# A nanobody against a peptidoglycan DD-metalloendopeptidase

Our target was a peptidoglycan DD-metalloendopeptidase family protein from Betaproteobacteria.

Target sequence: MAASRARGVFIRARQGQEVKAIATGRVVFADWLRGFGNLLIVDHGGGYMSLYGNNEALRQPGDTVRAGDVVASVGASGGQEESGLYFEMRHQGKPFDPLQWAPPH

Starting nanobody, numbered sequentially rather than by an antibody scheme: EVQLVESGGGLVQAGGSLRLFCAASGFTISNSPMAWLRQAPGKRREWVALIPKYDLTLYADSVKDRFTISRDNAKNTVSLQMNSLKPEDTAIYFCARVLPRNKFLWGQGTQVTVSS

The two are predicted to dock like this:
């Protein structure tokens, strides 16, 4: 689980594993940022956004994505067991637990 | 034609607060990712705060919980509220429009000096 200051999760995965969009949306940021590595941000509407860090982005700002589309691949900086995906959800700019966000059925 | 003009810098004691302002002209900030970066003497320019869209804000670990970036779309300005300032925060602070591939368009900067 993430540290008390962070609301995101780090998911260990092999470098190159596909990262899929969790929901339909539009890419609003895709660039390297110190502290996040390669960071992709998708705007899902309704004030919801998803953040995908420590990756290799396959999308550019302005791209539209659908749930399940491949949007990035897992990256690694060190080449040991440090590869993985940083993932975070925001609503109205505030982080929340991504496990609490499930589509209603 | 695009211009960013920073203001609000100055000398402040450690533990104090300061608010920086950035006036943008030649484009509308509401549709642009905006950032504050800083450059301390002898160091590389580093990002400190980013507001990519709407209310989403991101901060460098060194300033998290002390700095707040915000934008005022009506005035076409971005601001940085800096609280609990430390001597390590001494730097020239730059407002920037974020462009693809880690590029920035920034202004001349405003000096912030934090004395112990």
């Amino acid at each position: 689980m993430a540290a008390s200051r962070a609301r995101g999760v780090f998911i260990r995965a092999r470098q190159g594993q596909e990262v899929k969009a969790i929901a339909t949306g539009r890419v609003v940021f895709a660039d390297w940022l110190r502290g996040f590595g390669n960071l992709l941000i998708v705007d899902h509407g309704g004030g919801y956004m998803s953040l995908y860090g420590n990756n290799e982005a396959l999308r550019q700002p302005g791209d539209t994505v659908r749930a399940g589309d491949v949007v990035a691949s897992v990256g690694a900086s060190g080449g040991q067991e440090e590869s993985g995906l940083y993932f975070e959800m925001r609503h109205q700019g505030k982080p929340f637990d991504p496990l609490q966000w499930a589509p209603p059925h | 034609e695009v211009q960013l003009v920073e203001s609000g810098g100055g000398l402040v004691q450690a533990g104090g607060s300061l608010r920086l302002f950035c006036a943008a002209s030649g484009f509308t900030i509401s549709n642009s990712p905006m950032a504050w970066l800083r450059q301390a003497p002898g160091k590389r320019r580093e990002w400190v705060a980013l507001i990519p869209k709407y209310d989403l804000t991101l901060y460098a670990d060194s300033v998290k919980d002390r700095f707040t970036i915000s934008r005022d779309n009506a005035k076409n300005t971005v601001s940085l509220q800096m609280n609990s300032l430390k001597p390590e925060d001494t730097a020239i602070y730059f407002c920037a429009r974020v462009l693809p591939r880690n590029k920035f368009l920034w202004g001349q900067g405003t000096q912030v000096t934090v004395s112990s």

Every structure and every verdict on binding here came from computation, not from experiment.

## CDR2, CDR3 and the target's strands

We began with K to R at position 53 and N to G at position 102, a variant that ranked far lower than the start. The binder's K53, in CDR2, had formed a salt bridge with target D43, while its N102, in CDR3, had made a backbone hydrogen bond to target D31. The variant could not be placed reliably, so what became of either contact was unclear.

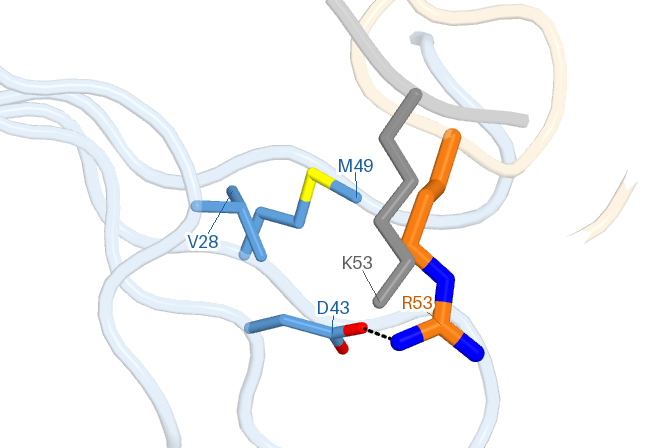
K to R at position 53, with the old side chain gray, the new one orange, and target V28, D43 and M49 blue. Only one of the repeated predictions is pictured each time, with dashes for its possible hydrogen bonds; the discussion ignores those that don't recur across predictions.

Next came Y to G at position 54 with L to I at position 56, and predicted binding was worse. Both original CDR2 residues had rested on target M49, with L56 also reaching target I41 and R90. No dependable pose emerged, perhaps because losing a ring and moving a branch left that surface poorly covered.

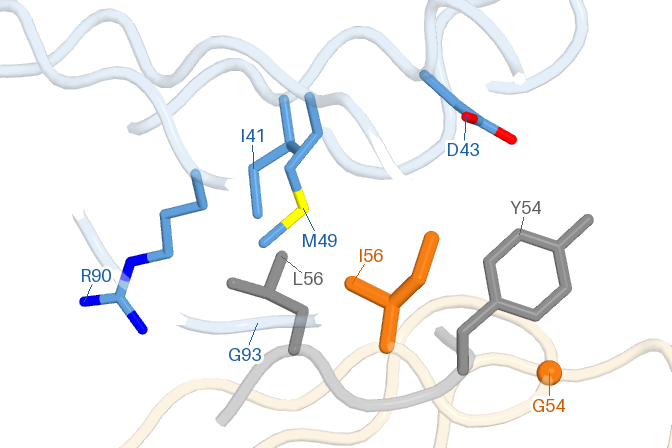
Y to G at position 54 and L to I at position 56, near target I41, M49 and R90.

V to I at position 98, in CDR3, ranked higher and became the running best. Valine had only grazed target F29, whereas isoleucine, one carbon larger, packed against target F29 and P61, probably filling that hydrophobic space better. The pose shifted too. Binder P33 met target V28, and the framework's W47 left target L33 and F36 to lie against F29 and hydrogen bond to D31.

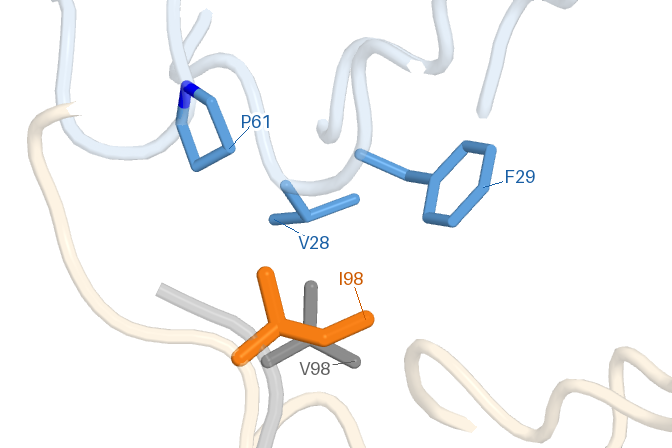
V to I at position 98 near target F29 and P61, with the old binder laid onto the new pose.

On that background, L to P at position 50 with Y to N at position 54 was predicted to bind far worse. Binder L50 had covered target F29 and L33. Binder Y54 had hydrogen bonded to target D43 and lain against G47 and M49. Proline may have distorted the backbone, or asparagine fallen short, but there was no trustworthy pose to check.

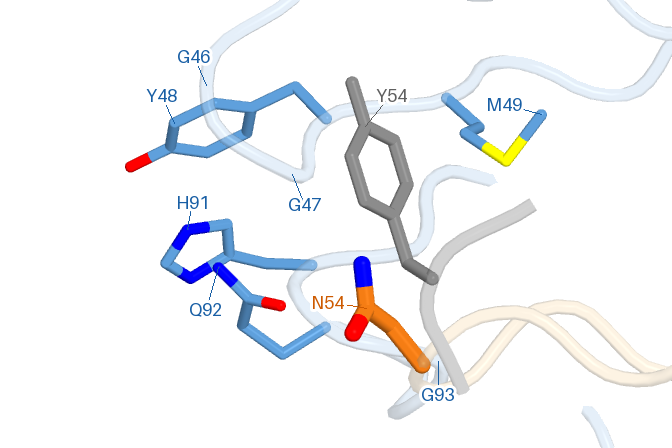
Y to N at position 54 near target G47, M49 and Q92, with the variant laid onto the earlier pose.

L to F at position 58, by itself, ranked far lower. This CDR2 leucine had nestled against target F36 and L51, and with phenylalanine the binder's placement became uncertain. Both side chains are hydrophobic, so the likely problem was the size and shape of the rigid ring.

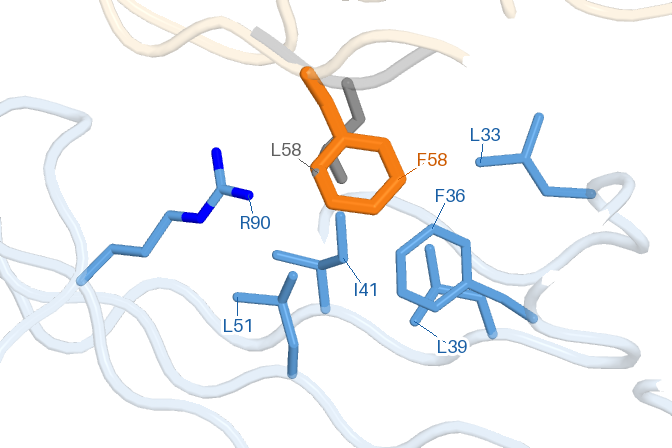
L to F at position 58, near target L33, F36 and L51.

In CDR3, L to R at position 99 and R to V at position 101 gave worse predicted binding. Position 99 only brushed target P61 either way. The binder's R101, however, had shared a backbone-to-backbone hydrogen bond with that proline, and valine held no lasting contact. Binder P100 also left target G62, suggesting that the loop had loosened.

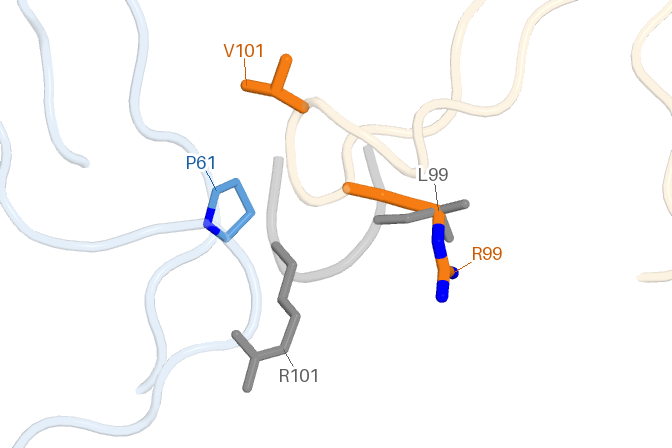
L to R at position 99 and R to V at position 101 near target P61, with the old binder laid onto the new pose.

The variant with L to F at position 50 and Y to R at position 59 ranked far lower. Binder L50 had sat against target F29 and L33, while binder Y59 had only skimmed target L33, R34 and F36. Crowding or the added charge could have been responsible, but no reliable pose distinguished them.

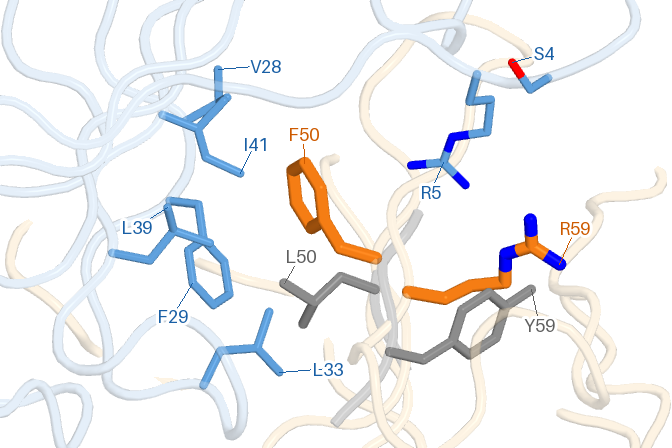
L to F at position 50 and Y to R at position 59, near target R5, F29 and L33.

P to I at position 33, in CDR1, came with Y to R at position 54, and the pair was predicted to bind far worse. The proline had leaned on target V28, and the tyrosine on target D43, G47 and M49. Arginine might seem a natural partner for that aspartate, yet no convincing complex formed, possibly because the ring's packing was missed.

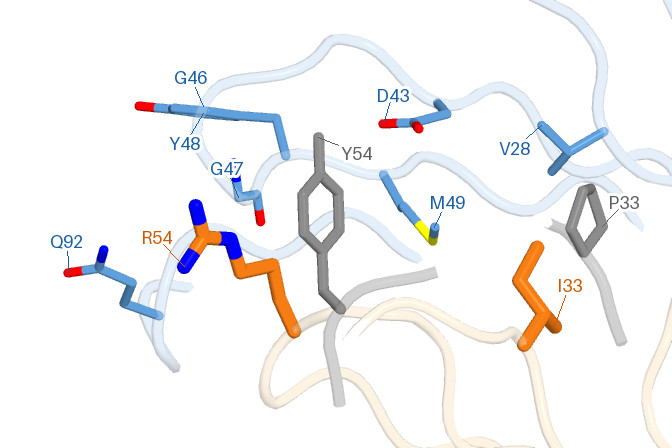
P to I at position 33 and Y to R at position 54, near target V28, D43 and M49.

## Around the target's I41, D43 and M49

P to L at position 52 with P to G at position 100 ranked higher, and both were carried forward. At 52, proline had hardly reached target I41 and M49, whereas leucine packed against both. At 100, glycine gave up the contact with target G62. Binder T57 also gained a backbone hydrogen bond to target R90, and binder Y54 reached target Q92, although binder I98 slipped off target P61. Better hydrophobic filling at 52 was a plausible explanation, but it was not tested alone.

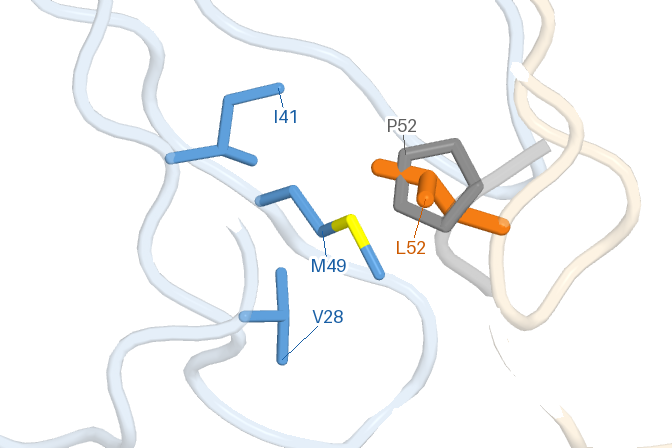
P to L at position 52, near target V28, I41 and M49.

K to R at position 53 and N to G at position 102 then returned, and ranked level with the running best. Arginine formed a salt bridge with target D43, but binder Y54 lost its hydrogen bond to target G47. By now both replaced residues made only glancing contacts, which may explain why the pair was tolerated this time.

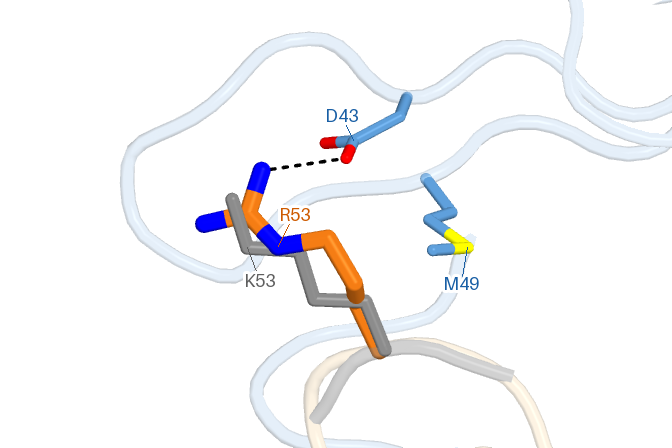
K to R at position 53, beside target D43 and M49.

With L to W at position 52 and L to T at position 56, predicted binding was far worse. Tryptophan kept target I41 and M49, added V28 and F29, and hydrogen bonded to the V28 backbone. Threonine retained target M49, R90 and G93. Binder Y54 lost its bond to target G47, but that had just been tolerated, so the contacts did not explain the drop.

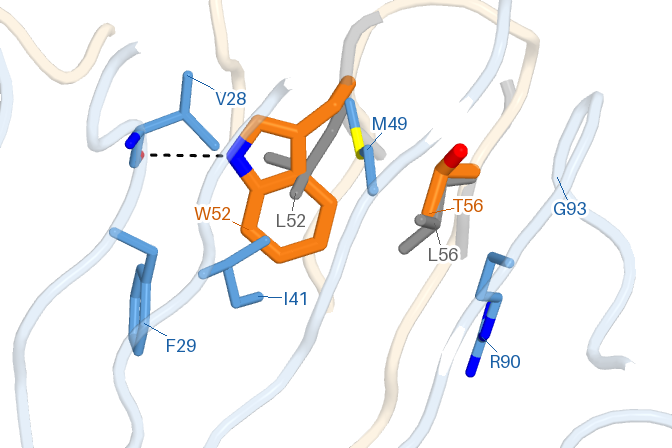
L to W at position 52 and L to T at position 56, near target V28, I41, M49 and R90.

T to I at position 57 with G to P at position 100 left the ranking about the same. Position 57 bonded to target R90 through its backbone, which isoleucine could also do. Proline, like glycine, merely brushed target P61. Neither substitution was kept.

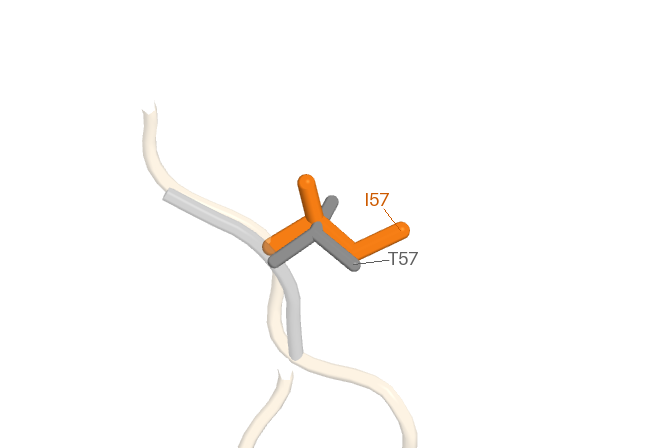
T to I at position 57, with no target residue near enough to draw.

Y to H at position 54 and L to A at position 58 together ranked far lower. The tyrosine had hydrogen bonded to target D43 and the G47 backbone, and the leucine had contacted target F36 and L51. The shorter replacements probably could not span those distances, though the pose was too uncertain to tell.

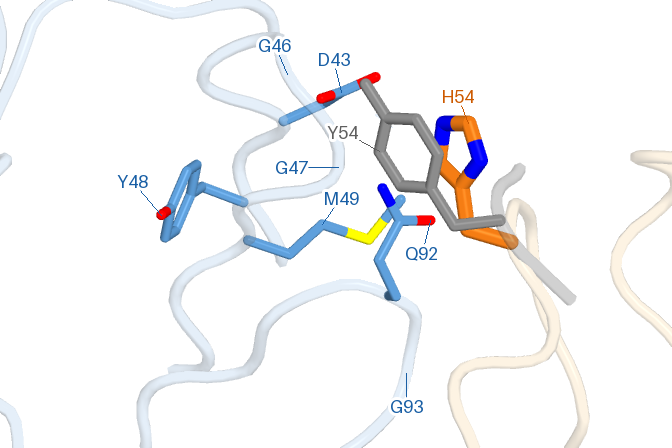
Y to H at position 54, near target D43, G47, M49 and Q92.

Y to T at position 54 with L to P at position 56 was predicted to bind far worse. The original pair had covered target M49 and its neighbours, including R90, Q92 and G93. No settled pose resulted, plausibly because threonine lacked the ring's reach or proline constrained CDR2.

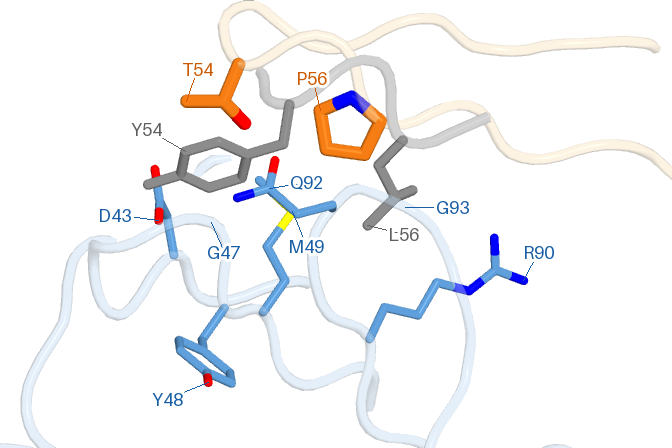
Y to T at position 54 and L to P at position 56, near target D43, M49 and R90.

For L to V at position 52 with L to Q at position 56, the ranking was far lower. Both leucines had pressed on target M49, and the variant could not be positioned with confidence. Shortening one side chain and making the other polar may have stripped that methionine of its hydrophobic partners.

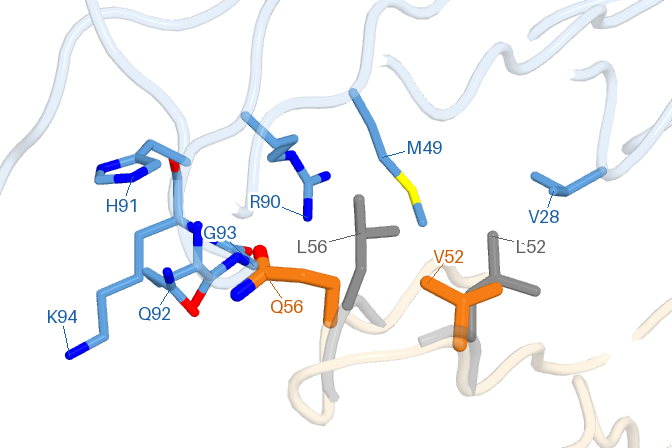
L to V at position 52 and L to Q at position 56 near target M49 and R90, with the variant laid onto the earlier pose.

## The target's Q60 to D63 loop and the interface rim

K to R at position 53 with R to W at position 101 ranked lower. The new arginine again paired with target D43. Tryptophan kept the packing on target Q60 but lost the backbone hydrogen bond with P61, a loss that may have outweighed the salt bridge.

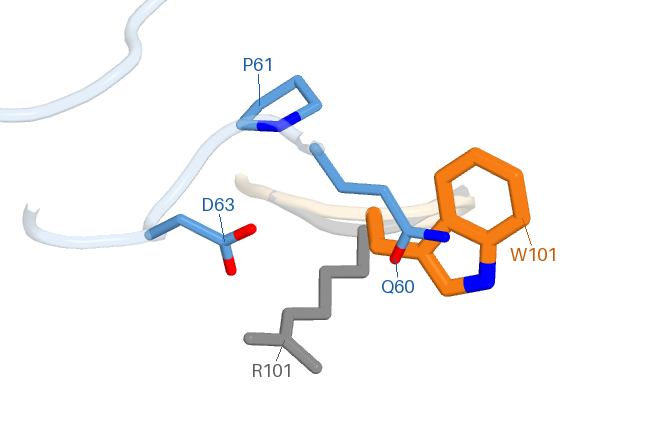
R to W at position 101, near target Q60, P61 and D63.

D to N at position 55 left predicted binding essentially unchanged and was not retained. Binder I98 regained target P61, but neither side chain at this CDR2 position steadily touched the target, so its charge apparently mattered little.

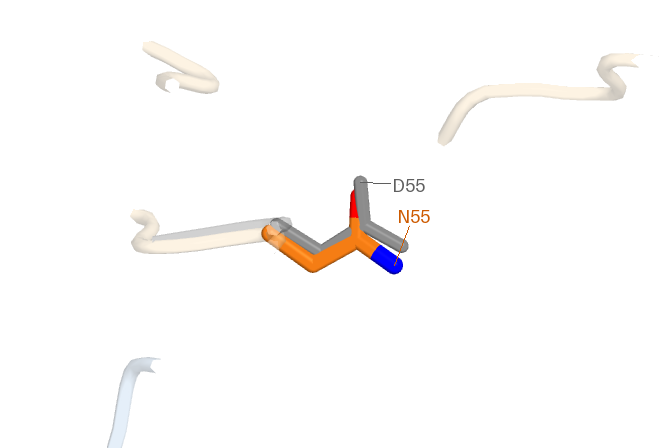
D to N at position 55, with no target residue near enough to draw.

R to Y at position 101 with F to D at position 104 ranked higher and became the running best. Tyrosine traded arginine's backbone hydrogen bond with target P61 for one to Q60. It also packed on target D63 and hydrogen bonded to it, as a ring tipped with a hydroxyl can. Binder I98 again reached target P61. Position 104 had no stable contact before or after, which pointed toward the tyrosine without isolating it.

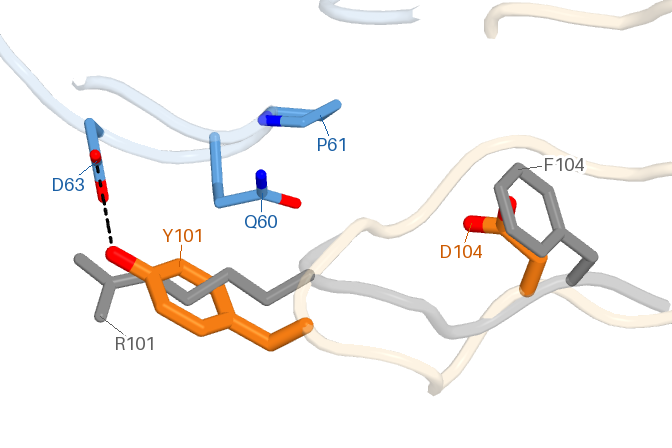
R to Y at position 101 and F to D at position 104, with target Q60, P61 and D63.

P to F at position 33 was predicted to bind worse. Phenylalanine packed on target V28, which proline now only grazed, and binder K53 gained a salt bridge with target D43. But binder Y54 lost its packing on target D43, as did binder Y101 on target D63. Bulk in CDR1 may have nudged both other loops out of place.

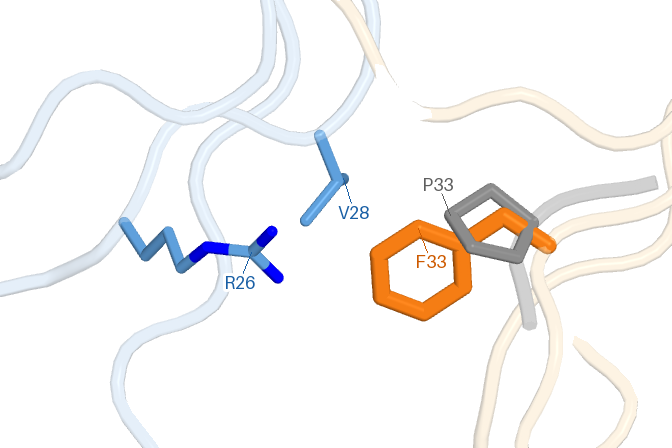
P to F at position 33, beside target R26 and V28.

## The interface as a whole

The overall best design carried P to L at position 52, V to I at position 98, P to G at position 100, R to Y at position 101 and F to D at position 104. It ranked far higher than the start, with moderate confidence in its modelled interface.

Final sequence: EVQLVESGGGLVQAGGSLRLFCAASGFTISNSPMAWLRQAPGKRREWVALILKYDLTLYADSVKDRFTISRDNAKNTVSLQMNSLKPEDTAIYFCARILGYNKDLWGQGTQVTVSS

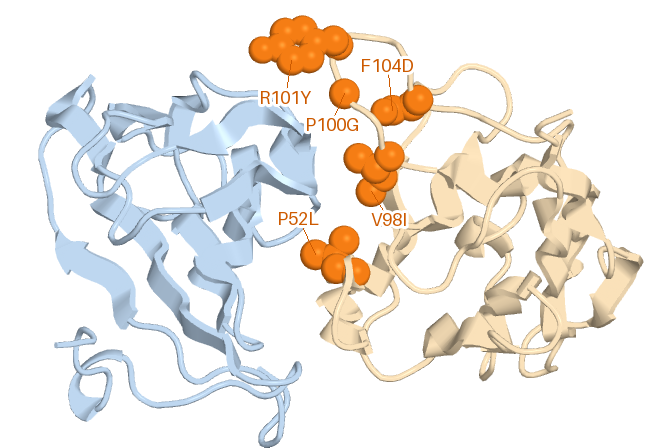
The whole final complex, with the target pale blue, the binder pale orange, and side chains that differ from the start as orange spheres.

So what did this target want? The predictions favored medium-sized aliphatic side chains over its hydrophobic strands: binder L50 and I98 on target F29, binder L52 and L56 around target M49, and binder L58 on target F36 and L51.

Around that core, they favored tyrosines that both packed and hydrogen bonded, with binder Y54 at target D43 and G47, and binder Y101 at target Q60 and D63. The framework contributed too, through E46's salt bridge with target R34 and W47's contacts with target F29 and D31, though neither was varied.

The predictions disfavored phenylalanine at binder positions 33 and 58 and, on the evidence of paired substitutions only, aromatic bulk at 50 or 52, every replacement tried for Y54 or L56, and residues at 101 that lost the backbone hydrogen bond to the target's loop. Extra contacts alone, even a salt bridge, were not enough to improve predicted binding.